Nanobody mutations against a Bradyrhizobium GGDEF domain-containing protein

The binder, a nanobody, covers one face of a helix and the neighboring loops on a GGDEF domain-containing protein from Bradyrhizobium. This surface is largely alanine, leucine and valine, bordered by a few polar side chains.

Target sequence: MAQTQAQIEELQASADTDFLLGIPNRRGFERELHRAIAYIKRYRASGALVVLDVDRLKPINDAFGHAAGDQVLKAIVAALLAQVRASDVVGRLGGDEFALLLWNLSETDARVKAAALEEAIDRLTFVFDGRTITAGASAGVSVLDTHSEAGRALEAADSAMYVRKALRRHEANS

Starting binder: DVQLQASGGGSVQAGGSLRLSCVASQNIEDFVAMGWYRQVPGSQRERVALIGTGYIDYAGSVEGRFTISRDNAKNSIYLQMNNLKPEDSAVYYCRAFYRGDYWGQGTQVTVSS

Backbone model:
């Protein structure tokens, strides 16, 4: 009985954490988002959700192998962590998608922060096999308030990220 | 899983220096990131410095005065704190990201005017 409870707790922690990056995976991040929305509704706090898509990870894996891609992902997470407070949450939603839960931000501040996140990732450079490679990211924002629901907030941030990604692609081609 | 032991805090006069150390219970070479955070009573823990593979970042208030470094052979990171100011007084915590989010016990830094 005690061993089974400890095994359940260990399995739950593992199921909510990205193995490579040690940050919440989608399940763990969504749990934190639900907790945050409940807190915002109870205490009328403010927050923001950012969804971020990383450019060109597959080409790096294809050209230089998965160890190179893993190094890029670790550097991206370090850069994201440098941009947030200890109380904020950084999670990985999937292969090259990340989410951030940010506390105590106005809508204007959240948009400024999203731009800063893109810039921090854009500045990352790597050298693989003597070749210099840059990273890139596109971010979308959804402000969290007492009317927020987790699914709708994620959809809104994802939609905003997609628009931003299209704009960045257009700018790169100009 | 990962245990972090921070040390090197103490009391100094303004303008002085201290060097904080954080020793991990295992090899840190594969860690995603490690760093230093600080907290005054009644406030959130705030980032001071972060180090990862190919990445170092400092809070604006300490840039130019503090230097983070890593020694993989000793499984350690360090924070060299120079030109200390009274507003640097806080409990300093070591943090590591490696298959989880881990915090060390704090070490007190007190800077008197």
């Amino acid at each position: 009985m005690a061993q089974t409870q400890a095994q359940i707790e260990e399995l739950q922690a593992s199921a909510d954490t990205d193995f490579l990056l040690g940050i919440p995976n989608r399940r763990g991040f969504e749990r934190e988002l639900h907790r945050a929305i409940a807190y915002i509704k109870r205490y009328r706090a403010s927050g923001a959700l950012v969804v971020l898509d990383v450019d060109r990870l597959k080409p790096i894996n294809d050209a230089f192998g998965h160890a190179a891609g893993d190094q890029v992902l670790k550097a991206i997470v370090a850069a994201l962590l440098a941009q947030v407070r200890a109380s904020d949450v950084v999670g990985r939603l999937g292969g090259d998608e990340f989410a951030l839960l940010l506390w105590n931000l106005s809508e204007t501040d959240a948009r400024v922060k999203a731009a800063a996140l893109e810039e921090a990732i854009d500045r990352l450079t790597f050298v693989f096999d003597g070749r210099t490679i840059t990273a890139g990211a596109s971010a979308g924002v959804s402000v969290l308030d007492t009317h927020s629901e987790a699914g709708r907030a994620l959809e809104a941030a994802d939609s905003a990220m997609y628009v931003r990604k299209a704009l960045r692609r257009h700018e790169a081609n100009s | 899983d990962v245990q972090l032991q921070a040390s090197g805090g103490g009391s100094v006069q303004a303008g002085g220096s201290l060097r904080l150390s954080c020793v991990a219970s295992q090899n840190i070479e594969d860690f995603v990131a490690m760093g230093w955070y600080r907290q005054v009573p009644g406030s959130q823990r705030e980032r001071v410095a972060l180090i990862g593979t190919g990445y170092i970042d400092y809070a604006g208030s300490v840039e130019g005065r503090f230097t983070i470094s890593r020694d993989n052979a000793k499984n350690s990171i360090y924070l060299q704190m120079n030109n200390l100011k009274p507003e640097d007084s806080a409990v300093y915590y070591c943090r590591a990201f490696y298959r989880g989010d881990y915090w060390g016990q704090g070490t007190q830094v007190t800077v008197s005017s």

Every structure and binding effect described here is computed, not measured. Numbering runs sequentially along each chain and follows no antibody scheme. All mutations are in the binder, and each variant is built on and compared with the reference, the best design so far.

1. L50V and F97Y are made together. In the starting binder, L50 of CDR2 rests on target A78, L81 and A82, and F97 of CDR3 on target L81. The double variant is predicted to be a far weaker binder than the reference. No reliable pose emerges, so the loss cannot be traced to a contact or to either mutation. Both are dropped.

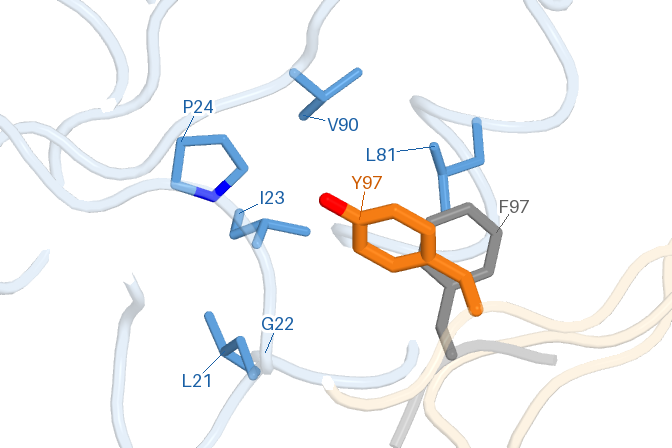
F97Y, with the old side chain gray, the new one orange, and target residues including I23 and L81 blue. These views use one predicted model apiece and draw its polar contacts as dashes; the description keeps to bonds found in a majority of the models.

2. Y55W is paired with R99G. Y55 of CDR2 lies across target A78, A79, A82 and L124, while R99 of CDR3 leans on target F19. The pair is computed to be highly unfavorable for binding and is discarded. The binder's placement becomes uncertain. Crowding by tryptophan or loss of the arginine contact could be responsible, but the two are not separated.

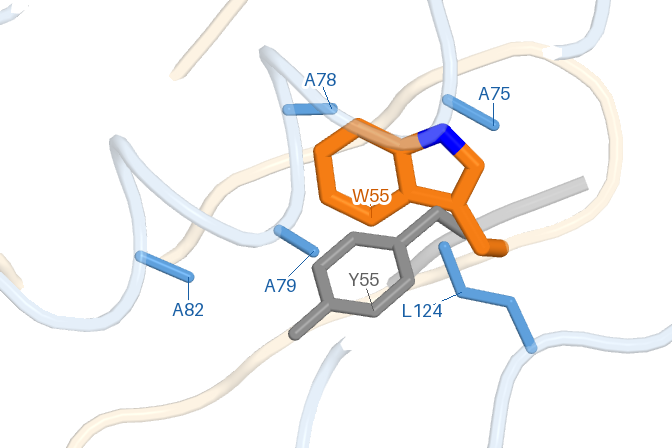
Y55W laid onto the earlier design's pose, beside target A78, A79, A82 and L124.

3. D57V replaces a CDR2 aspartate that sits against target A82. Predicted affinity increases, and this variant becomes the reference. V57 keeps the same contact, binder R47 gains a hydrogen bond to the backbone of target V84, and binder T53 now reaches target A75. An alanine methyl group offers a carboxylate nothing in exchange for lost water, so valine is probably the more suitable neighbor.

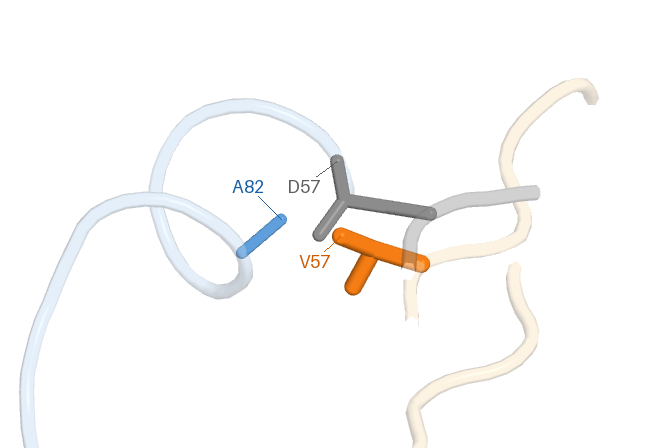
D57V next to target A82.

4. Y55T removes the CDR2 ring that spans target A78, A79, A82 and L124. Versus the reference, Y55T is predicted to bind worse, and tyrosine stays. T55 reaches only A78 of those four. In this background, the smaller side chain seems to give up nonpolar coverage without compensation.

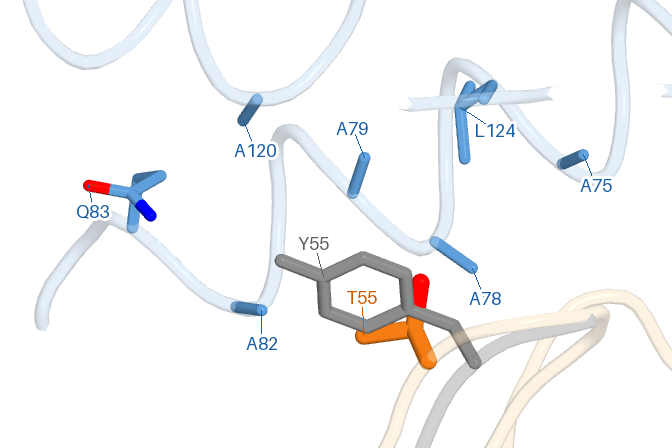
Y55T among target residues including A78, A79, A82 and L124.

5. R95W changes an arginine at the base of CDR3 that only grazes target A86. The variant is modelled as a weaker binder than the reference and is set aside. W95 just brushes target L81, and binder F97 and R99 pick up target G22. Binder Y37 loses target A86, binder T53 loses target A75, and binder D1 is no longer near the like-charged target E10. These scattered changes suggest a shift in how the nanobody sits.

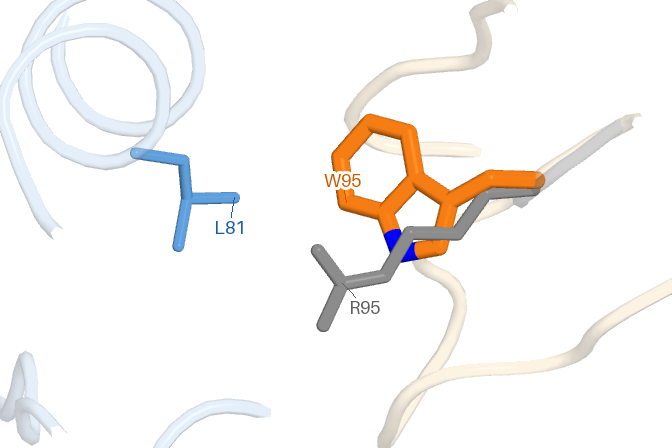
R95W near target L81, with the old binder laid onto the new pose.

6. T53I alters a CDR2 threonine that touches target K74 and A75. The mutation is predicted to be neutral for binding, so the reference is unchanged. I53 keeps target K74 and exchanges target A75 for Q71. The extra nonpolar bulk appears to move the contact along the helix with little net gain here.

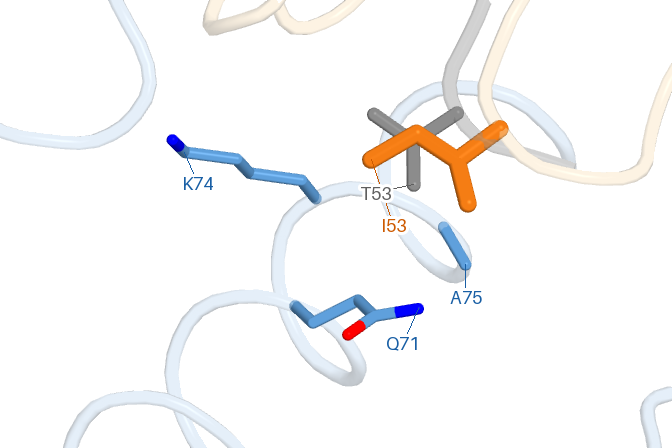
T53I beside target Q71, K74 and A75.

7. L50W comes with Y98N. Binder L50 contacts target L81 and A82, while Y98 of CDR3 has no lasting partner on the target. Computed affinity roughly matches the reference, and neither mutation is kept. W50 retains both contacts and hydrogen-bonds to the backbone of target A78, while N98 remains unengaged. Binder V32 and A33 gain target A78, but V32 loses target L21 and binder Y37 loses target A86. Binder D1 also parts from target E10. The gains and losses may cancel.

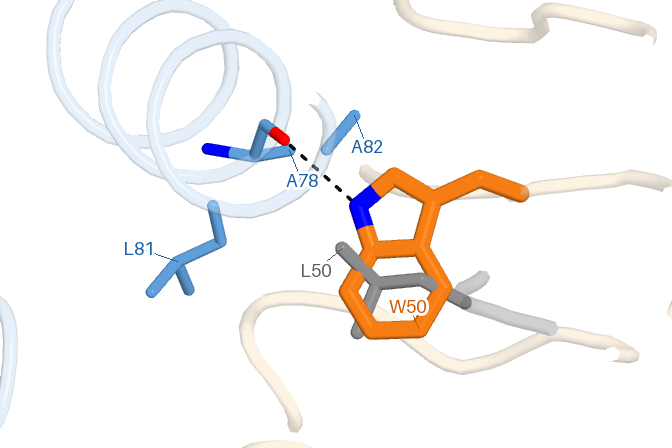
L50W against target A78, L81 and A82.

8. F97I replaces the CDR3 ring, which in the current reference lies on target I23 and L81. Versus the reference, F97I is expected to bind worse, so phenylalanine remains. I97 touches target G22 instead, and binder Y98 forms a main-chain hydrogen bond with that glycine. In this setting, the new loop contacts apparently do not repay the loss of the ring's packing.

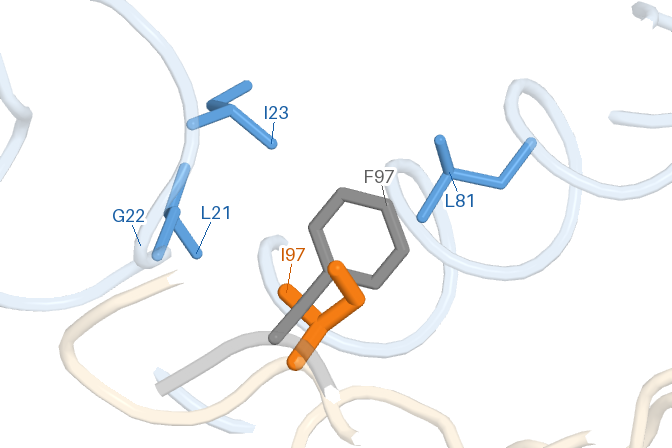
F97I with target L21, G22, I23 and L81.

9. T53Y and F97Y introduce two tyrosines. Binder T53 touches target K74 and A75, and binder F97 touches target I23 and L81. This variant is predicted to be a much weaker binder than the reference and is dropped. Y53 keeps only target K74, Y97 keeps both partners, and binder D1 moves away from target E10. These modest changes do not explain so large a loss. Burying a hydroxyl at position 97 may be costly, but neither mutation is isolated.

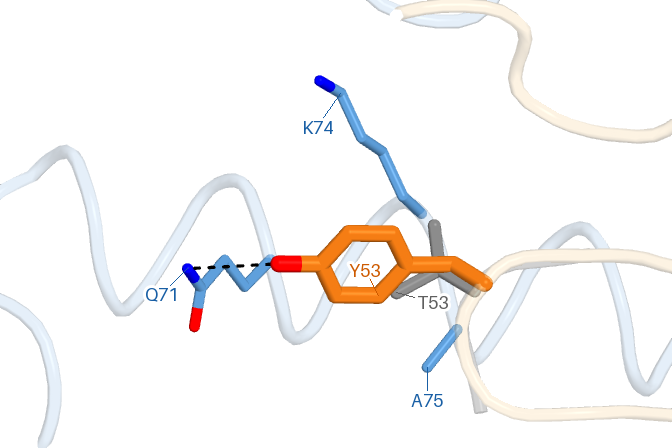
T53Y beside target Q71, K74 and A75.

10. R95L puts leucine in place of the CDR3 arginine that skims target A86. R95L is computed to be strongly unfavorable for binding, and arginine stays. The complex has no dependable pose to inspect. Since R95 hardly meets the target, its contribution may be indirect, perhaps through support of the CDR3 conformation.

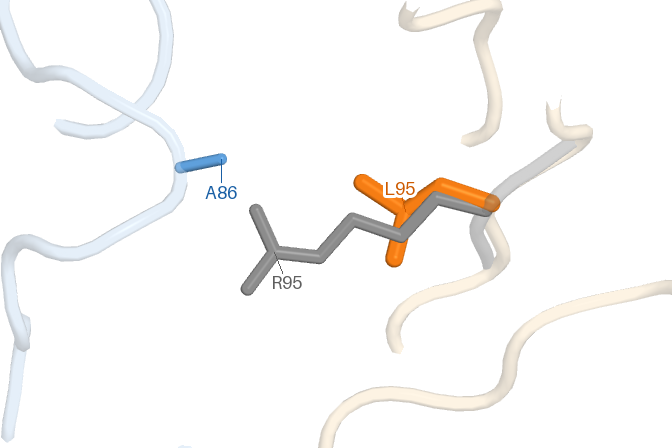
R95L laid onto the earlier design's pose, near target A86.

11. V32L is combined with T53S. V32 of CDR1 nestles among target L21, K74 and V77, and binder T53 meets target K74 and A75. Predicted affinity falls sharply relative to the reference, and both are discarded. No trustworthy binding geometry results. Leucine may fit the valine's space poorly, or serine may give up useful packing, but the shares are unknown.

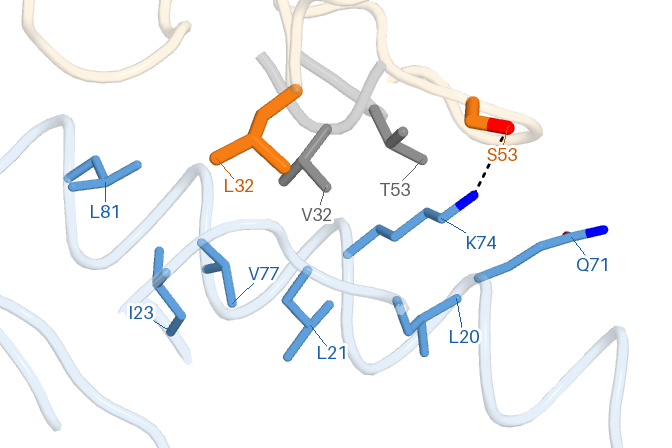
V32L and T53S with target residues including L21, Q71, K74 and V77.

12. T53I and Y55T are now made together in CDR2. Binder T53 contacts target K74 and A75, and binder Y55 covers target A78, A79, A82 and L124. Versus the reference, the pair is predicted to bind better, and both join D57V in the new reference. I53 holds target K74 and A75, while T55 touches only target A78. On the same background, T53I alone is neutral and Y55T alone is unfavorable, so the benefit belongs to the combination. A smaller residue at 55 may let isoleucine settle differently, though the contacts do not establish this.

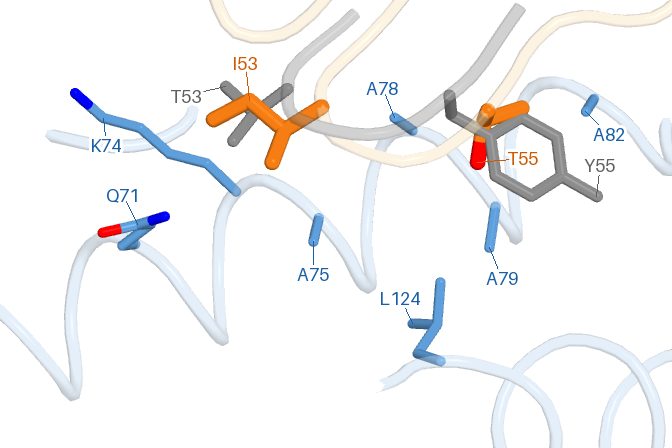
T53I and Y55T with target residues including K74, A75, A78 and A82.

13. F97I is made on this new reference, where the CDR3 ring rests on target L81. The F97I variant is modelled as a stronger binder and becomes the reference. I97 again touches target G22, as in variant 8, so that contact alone does not explain the reversal. The backgrounds differ only at binder positions 53 and 55, which suggests that CDR2 influences how well CDR3 can meet the target loop.

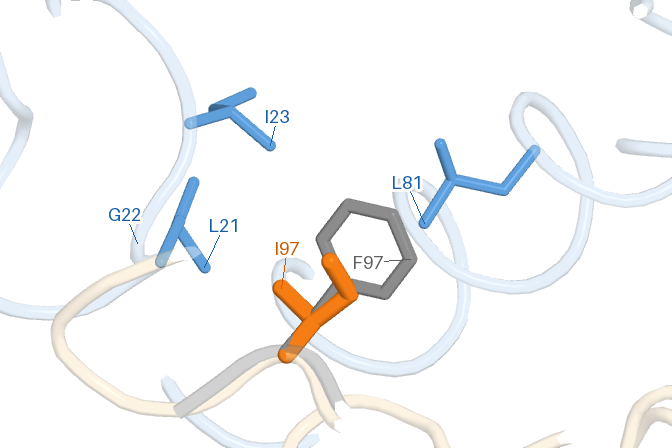
F97I beside target L21, G22, I23 and L81.

14. R95M swaps the CDR3 arginine, now in glancing contact with target L81, for a long uncharged side chain. R95M is predicted to be very unfavorable for binding and is not kept. M95 makes no persistent contact. Binder T55 gains target A79, but binder Y37, I53 and I97 lose target A86, K74 and G22, respectively. As with tryptophan and leucine, a nonpolar replacement seems unable to supply the arginine's indirect support.

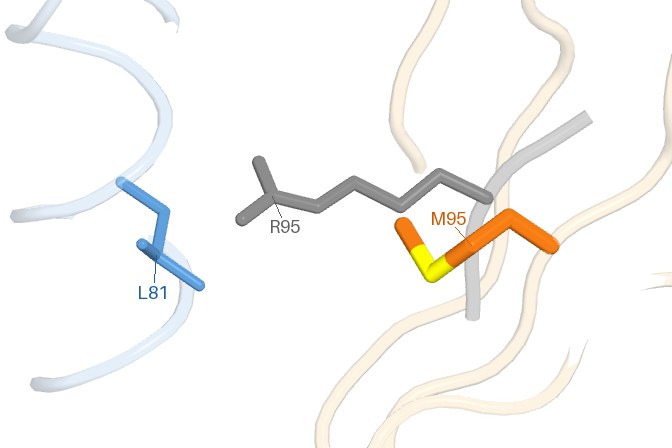
R95M near target L81.

15. Y98L changes a CDR3 residue whose main chain hydrogen-bonds to that of target G22. Computed affinity is about level with the reference, which stays in place. L98 has no stable target contact, while binder A33 gains target A78 and binder I97 gains target L81. The added packing may offset the lost hydrogen bond, and the tyrosine ring itself appears to matter little.

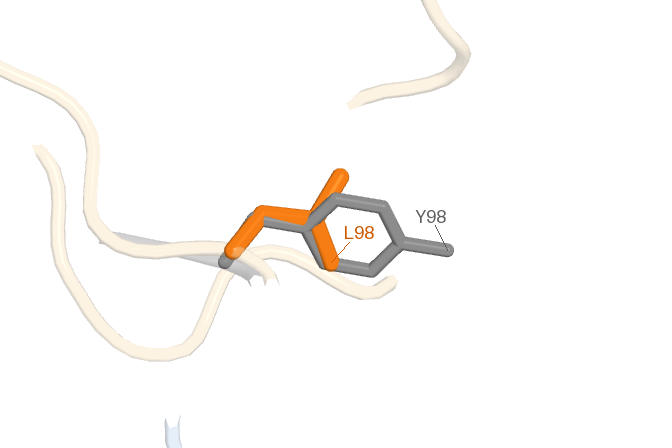
Y98L, with no target residue close enough to be drawn.

16. V32I adds one carbon to the CDR1 valine lodged among target L21, K74 and V77. Versus the reference, V32I is predicted to bind far worse and is dropped. I32 keeps all three partners, but the backbone of binder D30 loses its hydrogen bond to target K74. The larger side chain plausibly pushes CDR1 out of position for that bond.

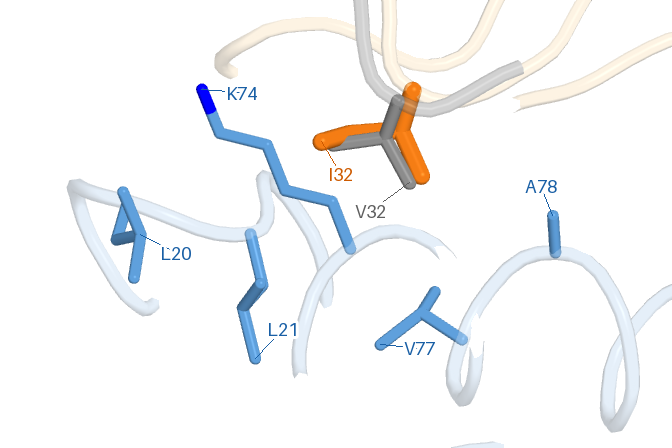
V32I among target L20, L21, K74, V77 and A78.

The best design overall is variant 13, carrying T53I, Y55T, D57V and F97I. It is predicted to bind far better than the starting nanobody, and its interface is modelled with confidence.

Final binder: DVQLQASGGGSVQAGGSLRLSCVASQNIEDFVAMGWYRQVPGSQRERVALIGIGTIVYAGSVEGRFTISRDNAKNSIYLQMNNLKPEDSAVYYCRAIYRGDYWGQGTQVTVSS

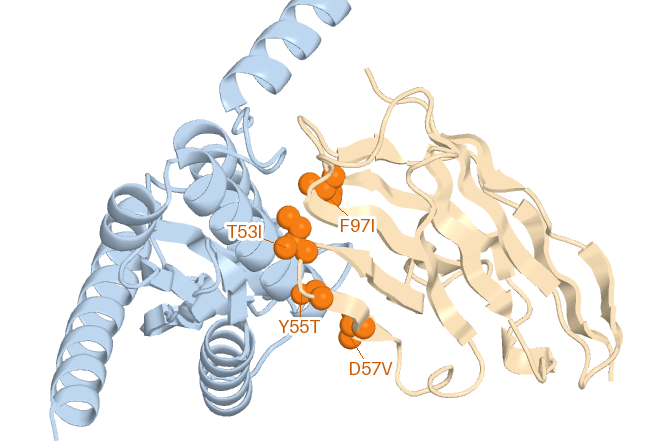
The whole final complex, with the target pale blue, the binder pale orange, and side chains that differ from the start as orange spheres.

On this target, the predictions favor compact, mostly nonpolar CDR2 side chains along the helix: binder I53 on target K74 and A75, binder T55 on target A78, binder L50 on target L81 and A82, and valine rather than aspartate at binder position 57, beside target A82. I53 and T55 help as a pair, and I97, against target G22, is favored only once that pair is present.

At the edge of this patch, the predictions favor valine at binder position 32, fitted among target L21, K74 and V77, with the backbone of binder D30 bonded to that lysine. In the binder framework, R47 hydrogen-bonds to the target backbone at L81, A82 and V84, and Y37 covers target A86, though neither is varied here. Binder R99 rests on target F19, and binder position 98, which meets target G22 through its main chain, tolerates substitution.

The predictions argue against enlarging binder V32 or making binder R95 nonpolar, however little that arginine touches the target. F97Y also warrants caution, although it appears only alongside other mutations.